Student: The target is a thioredoxin-like fold domain-containing protein from Chloroflexota, possibly just one domain of it: MIDLKILGYQSAQRYAVRQTVVAAERVFKNEHPDLKIVITELKDWVKIEQYTPVLSAPSLVVNEKLVCVGRFPSRDEVLGWLRSAVID

The starting binder is this nanobody: QVKLEESGGGSVQTGGSLRLTCAASGRGVSRLPMGWFRQAPGKEREFVSGISSNGGETGYADSVKGRFTISRDNAKNTVDLQMNSLKPEDTAIYYCAALERRPNGLVTESDVYWGQGTQVTVSS

Folding the sequences together gives this model.
């Protein structure tokens, strides 16, 4: 199981990042059809600040690792972080 | 209600350093989450650095990590950005930002306060 958290204080940011994550998940599931990804959105600044300052949004956390700060990731980047989480 | 004023901008050569300061004034300015954004000509405003309300967490864009350092002084309600090893691509208007505190922790775009900006120019 892979835990992925989308950190963002703006709904438009979380939506855009989620669409990219879902696109990466589709490719990833072809490689690992039995491996579950749990996607969570954090919008509460107190919860976001457990990982990174809230103004650093959008940010992405994969298995408690902060992998992307203050920008929108690409699909290929997300796919790469998901693949790394299987090995690590 | 919250007012942000940037200072410390200017012109330097590649490899130089600058220190930006953002002073917050007005009601409710103590311990706000704060940060720096920048906008280069012809580009969208981008995140540079952020600091949590208590200063315990800092964040940096990949392009500035290791070169820029954010810090805050809650007694003065200021946030500084120390910019070292400056490059021509760091040339931009730098904006201070702060988030309005909400009881439930939720933030909308209307909750972000922006400064007027300070120009940083890095020549080759």
């Amino acid at each position: 199981m892979i835990d992925l958290k989308i950190l963002g204080y703006q709904s438009a940011q979380r939506y855009a990042v989620r669409q990219t994550v879902v696109a990466a998940e589709r490719v990833f599931k072809n490689e690992h059809p039995d491996l579950k990804i749990v996607i969570t959105e954090l919008k509460d600044w107190v919860k976001i600040e457990q990982y990174t300052p809230v103004l650093s949004a959008p940010s992405l956390v994969v298995n408690e690792k902060l992998v992307c700060v203050g920008r929108f990731p690409s699909r290929d980047e997300v796919l790469g972080w998901l693949r790394s989480a299987v090995i690590d | 209600q919250v007012k942000l004023e940037e200072s410390g901008g200017g012109s330097v050569q590649t490899g130089g350093s600058l220190r930006l300061t953002c002073a917050a004034s007005g009601r409710g300015v103590s311990r706000l989450p704060m940060g720096w954004f920048r906008q280069a000509p012809g580009k969208e405003r981008e995140f540079v650095s952020g600091i949590s309300s208590n200063g315990g967490e800092t964040g940096y864009a990949d392009s500035v990590k290791g070169r820029f350092t954010i810090s805050r002084d809650n007694a003065k309600n200021t946030v500084d950005l120390q910019m070292n090893s400056l490059k021509p691509e760091d040339t931009a208007i730098y904006y201070c930002a702060a988030l309005e505190r909400r009881p439930n922790g939720l933030v909308t775009e209307s909750d972000v306060y922006w400064g007027q900006g300070t120009q940083v120019t890095v020549s080759s």

How does it sit?

Tutor: Every structure and outcome here is a computed prediction, with nothing measured in an experiment. Numbering runs sequentially along each chain, without an antibody scheme.

The binder's framework F37 and F47 rest on target L55, with F47 also reaching target S56 and G70, while binder D62 forms a salt bridge with target R71. In CDR1, P33 meets target W45 and V54. In CDR2, S52 and E57 lie against target E49 and P53, respectively. CDR3 covers target Y9, Q10, K43, W45, V54 and L55.

Student: Step one makes binder mutations E57L, L99I and S110G. E57 touches target P53, L99 touches target Y9, V54 and L55, and S110 has no lasting contact. What happens?

Tutor: The modelled interaction gets stronger, and this becomes the reference, the design that further mutations build on. L57 reaches target E49, T52 and P53, I99 keeps leucine's partners, G110 stays free, and binder A97 gains target L55. Removing a negative charge near target E49 may help, though this step cannot separate the mutations.

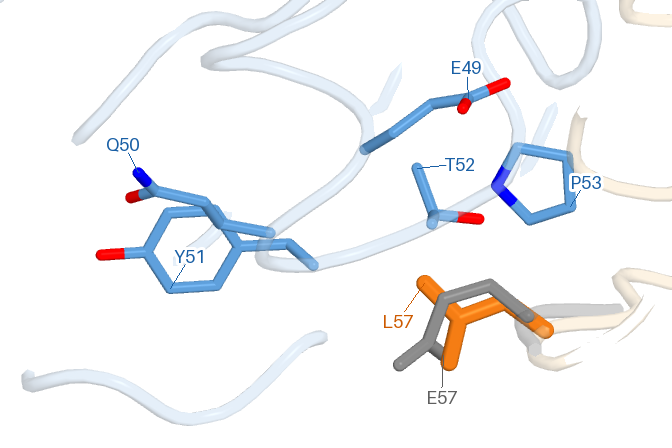
E57L beside target E49, T52 and P53, with the old side chain gray, the new one orange and target residues blue. The close-ups each come from a single predicted structure, whose polar contacts are dashed; the text goes by what most predictions agree on, which may be fewer bonds.

Student: What about G50A with A98P? Binder G50 grazes target P53 and S56, and A98 grazes target L55.

Tutor: The modelled interaction gets much weaker, with no reliable pose. Alanine may crowd the interface, or proline may distort the base of CDR3.

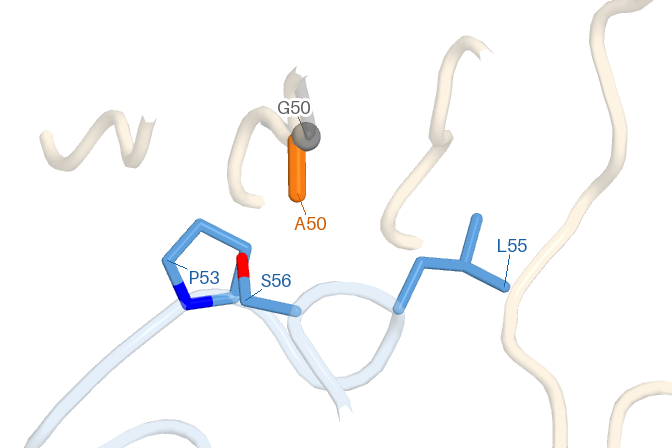
G50A laid onto the reference pose, near target P53, L55 and S56.

Student: Next come A97F, I99K and L106K. In the binder, A97 contacts target L55, I99 contacts target Y9, V54 and L55, and L106 contacts target D44.

Tutor: Together they weaken the modelled interaction greatly, and the binder cannot be placed confidently. Burying lysine's charge in a hydrophobic patch is a plausible cause, as is phenylalanine's bulk.

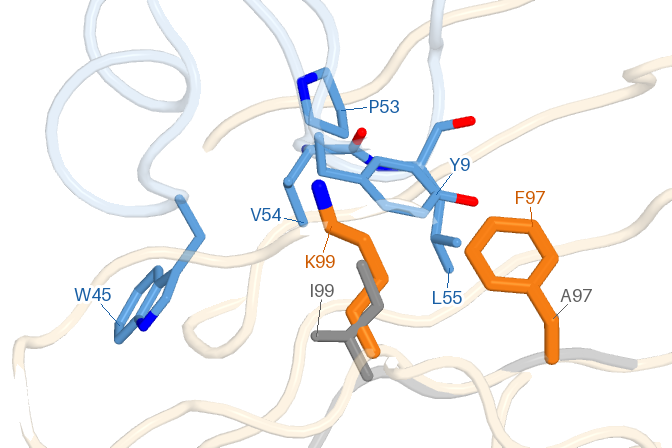
I99K and A97F overlaid on the reference pose, with target Y9, W45, V54 and L55.

Student: And V107E alone? That binder valine lies against target Y9 and W45.

Tutor: The modelled interaction strengthens, so E107 joins the reference. It has no steady partner itself. Binder I99 gains target W45, but binder D62 loses its salt bridge, A97 loosens from target L55, and binder G105 loses its backbone hydrogen bond to target W45. These contacts don't readily explain the gain.

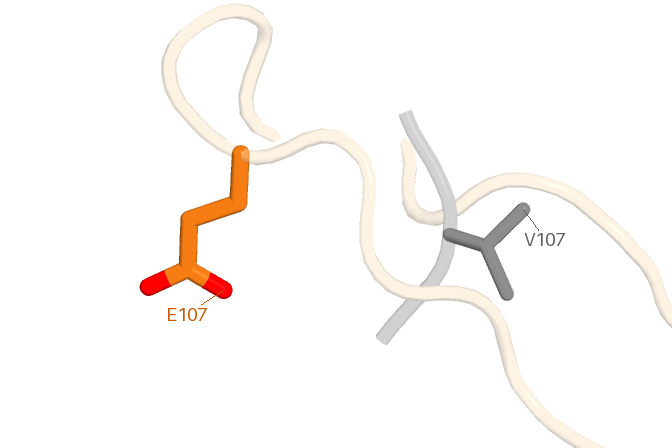
V107E with the old binder laid onto the new pose and no target residue close enough to draw.

Student: How do G50F and S52G fare? Binder G50 lightly touches target P53 and S56, and S52 now only skims target E49 and P53.

Tutor: They give a far weaker modelled interaction, without a dependable pose. There may be no room for a ring at 50, although glycine at 52 could also loosen CDR2.

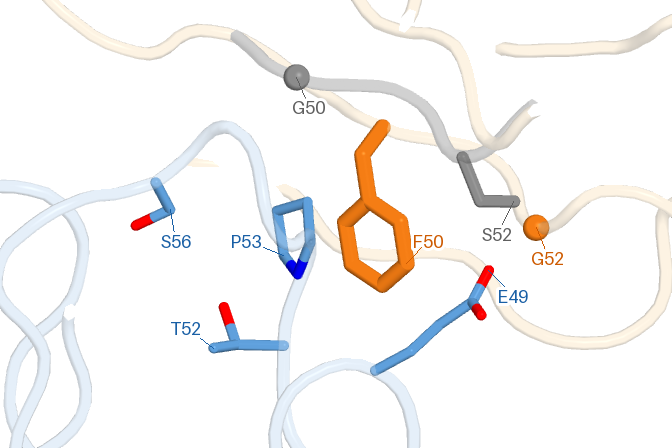
G50F and S52G near target E49, T52, P53 and S56.

Student: Step six pairs L57I with G110S. Binder L57 rests on target E49, T52 and P53, while G110 brushes target Y9 and W45.

Tutor: The modelled interaction is about unchanged, so the reference stays. I57 keeps target T52 and P53, and S110 brushes target W45. Contact with target E49 appears dispensable.

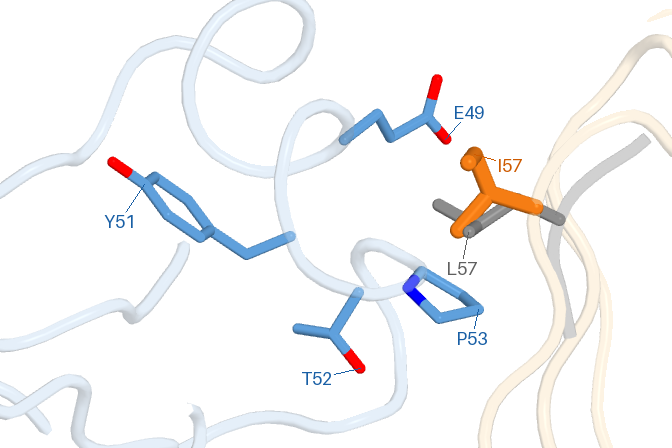
L57I beside target E49, Y51, T52 and P53.

Student: What of G50L with I99S? Binder G50 sits at the edge of target P53 and S56, and I99 presses against target Y9, W45 and L55.

Tutor: That weakens the modelled interaction sharply, leaving no trustworthy placement. Leucine may add bulk where space is tight, while serine may give up hydrophobic packing. Either could be responsible.

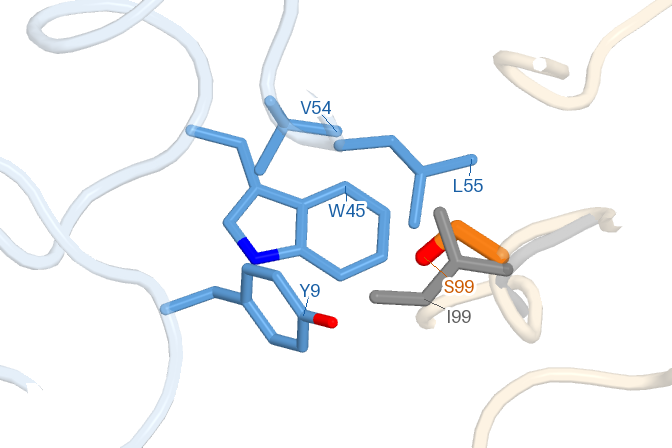
I99S laid onto the reference pose among target Y9, W45, V54 and L55.

Student: Then S52E, by itself, replaces the binder serine that skims target E49 and P53.

Tutor: The modelled interaction becomes far weaker, and no convincing pose emerges. Repulsion between the new glutamate and target E49 is a likely reason, perhaps along with its greater size.

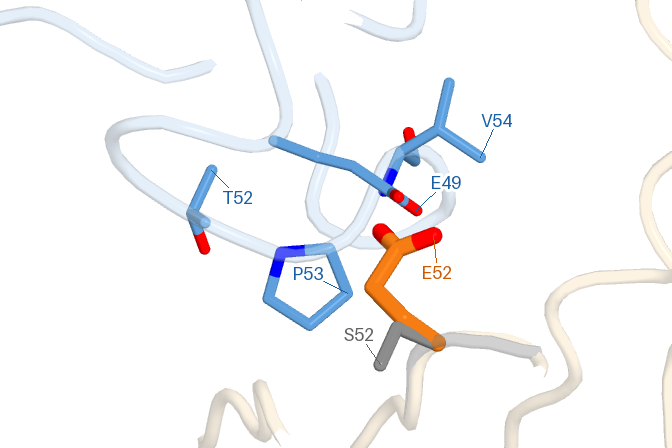
S52E overlaid on the reference pose, near target E49, T52, P53 and V54.

Student: Step nine combines A97G, I99L and E109H. Binder A97 grazes target L55, and I99 contacts target Y9, W45 and L55. Binder E109 lies against target Q10 and hydrogen-bonds to target S11, including its backbone.

Tutor: The modelled interaction comes out weaker. G97 still grazes target L55, L99 adds target V54, and binder S52 settles against target E49, but H109 only brushes target Y9. Losing glutamate's hydrogen bonds may outweigh the added packing, though the mutations aren't tested separately.

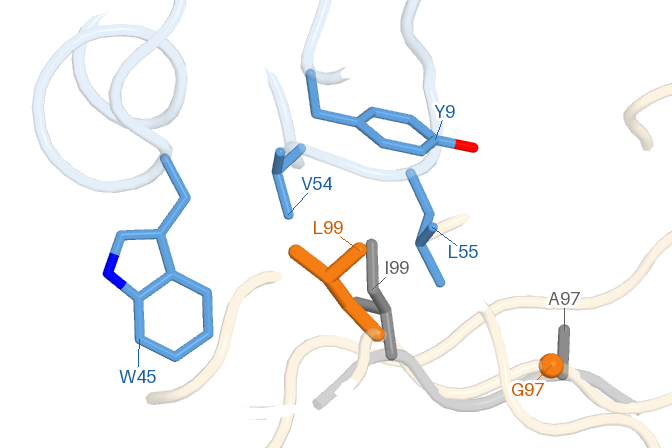
I99L and A97G with target Y9, W45, V54 and L55.

Student: What does G50D do alone, at the binder glycine bordering target P53 and S56?

Tutor: It makes the modelled interaction much weaker. The pose shifts, D50 finds no steady partner, and binder L57 loses target E49. Alanine, phenylalanine and leucine here also accompany large losses, so lack of room is a better common explanation than charge.

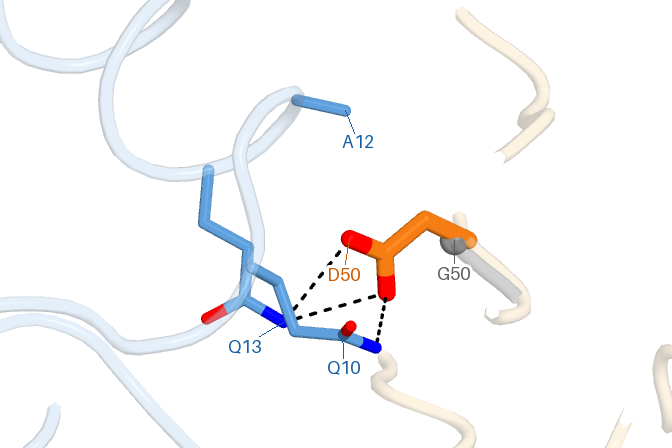
G50D with the old binder laid onto the new pose, showing target Q10, A12 and Q13.

Student: L57E restores the starting residue, replacing the binder leucine that meets target E49, T52 and P53. What follows?

Tutor: A far weaker modelled interaction, with no reliable pose. This isolates position 57 and supports the idea that an acid is unwelcome near target E49.

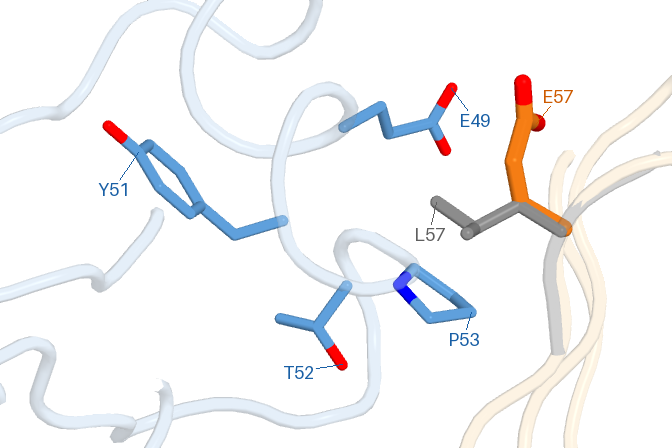
L57E laid onto the reference pose beside target E49, Y51, T52 and P53.

Student: And I99N, where the binder's isoleucine sits against target Y9, W45 and L55?

Tutor: The modelled interaction weakens. N99 retains target W45 and L55 but loses target Y9. A polar amide probably suits this aromatic and aliphatic patch less well than a hydrocarbon does.

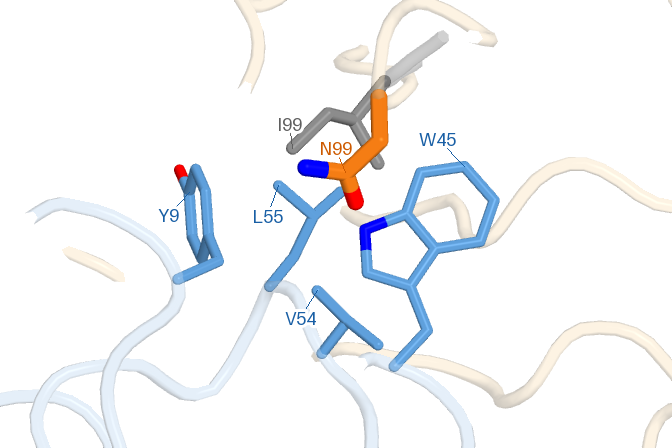
I99N among target Y9, W45, V54 and L55.

Student: Step thirteen makes S30G and L57S. Binder S30 has no persistent contact, while L57 touches target E49, T52 and P53.

Tutor: The modelled interaction holds roughly level, and neither mutation is kept. S57 touches only target P53. Unless S30G compensates, avoiding negative charge at 57 seems to matter more than hydrophobic bulk.

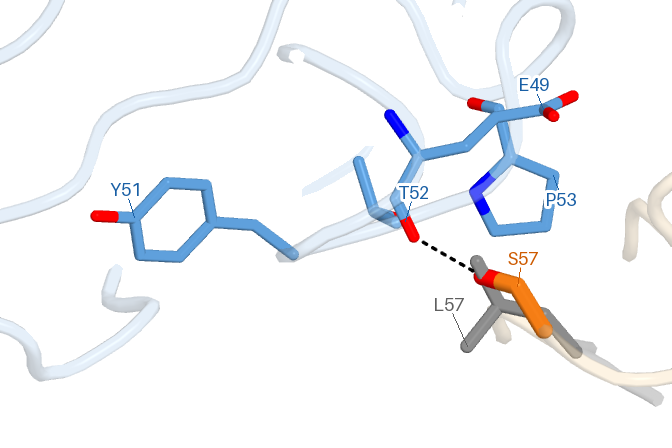
L57S near target E49, Y51, T52 and P53.

Student: How about G35T with I99T? Binder G35 just reaches target L55, and I99 contacts target Y9, W45 and L55.

Tutor: Here the modelled interaction is much weaker, and the placement is uncertain. Threonine at 35 may crowd target L55, while at 99 it offers less hydrophobic surface.

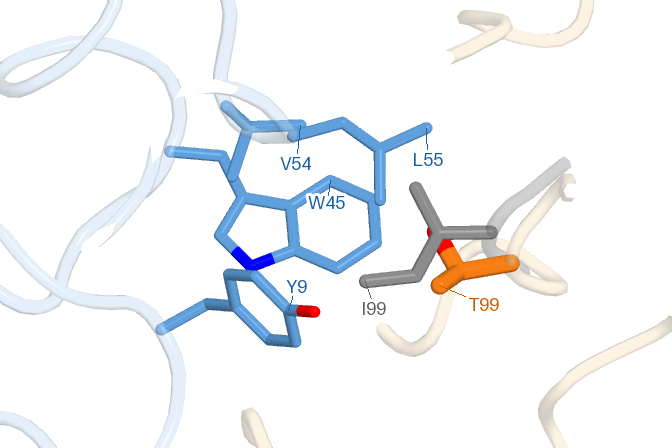
I99T overlaid on the reference pose with target Y9, W45, V54 and L55.

Student: Now L57I comes with T108G. Binder L57 meets target E49, T52 and P53, while T108 rests on target K43 and hydrogen-bonds through its backbone to target W45.

Tutor: This pair strengthens the modelled interaction, and both enter the reference. I57 contacts target T52 and P53, while G108 keeps the hydrogen bond and gives up target K43. Since L57I with G110S changes little, T108G may be the contributor, perhaps by letting the loop relax, but it is never tested alone.

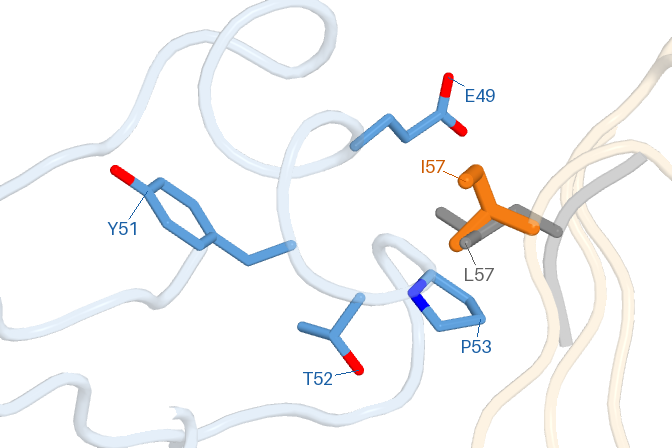
L57I alongside target E49, Y51, T52 and P53.

Student: What about G35V and G59S? Binder G35 brushes target L55, and G59 brushes target T52, P53 and S56.

Tutor: The modelled interaction gets far weaker, with no credible pose, so the reference stands. Either glycine may allow a close approach that a side chain obstructs.

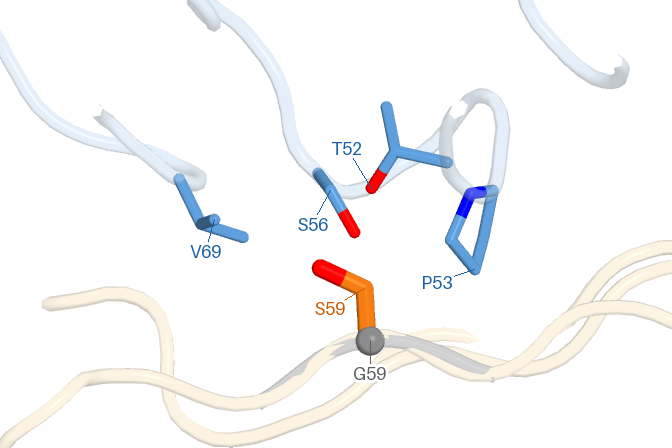
G59S laid onto the reference pose near target T52, P53, S56 and V69.

Student: Which design comes out best overall?

Tutor: The one from step fifteen, whose modelled interaction is far stronger than the starting design's, with a confidently predicted interface. It carries E57I, L99I, V107E, T108G and S110G: QVKLEESGGGSVQTGGSLRLTCAASGRGVSRLPMGWFRQAPGKEREFVSGISSNGGITGYADSVKGRFTISRDNAKNTVDLQMNSLKPEDTAIYYCAAIERRPNGLEGEGDVYWGQGTQVTVSS

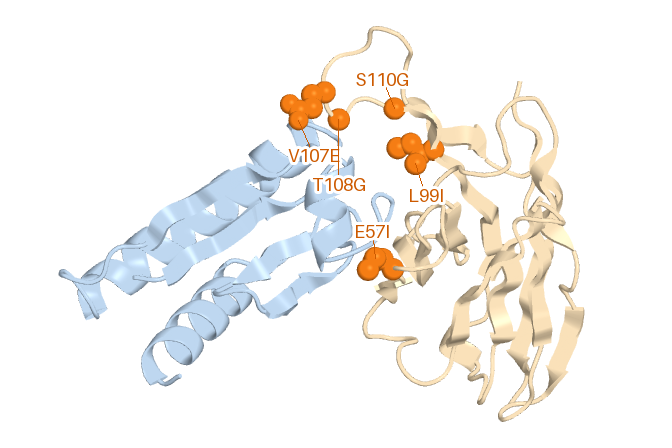
The whole final complex, with the target pale blue, the binder pale orange and side chains that differ from the start as orange spheres.

Student: So what does this target want from a binder?

Tutor: The predictions favor hydrophobic cover over target Y9, W45, V54 and L55, supplied by binder I99. Around it, binder P33 and R101 rest on target W45, and binder F47 on target L55, S56 and G70, though no step varies those positions. They favor an uncharged residue such as isoleucine at binder 57, against target T52 and P53, and a backbone hydrogen bond from binder G108 to target W45. Glutamate is preferred to valine at binder 107 for unclear reasons, even though it ends up near the like charge of target D44.

They disfavor acids at binder 52 and 57, near target E49, and polar or charged residues at binder 99. They also favor leaving glycine at binder 50, and probably at 35 and 59, where the target seems to leave little room for a side chain.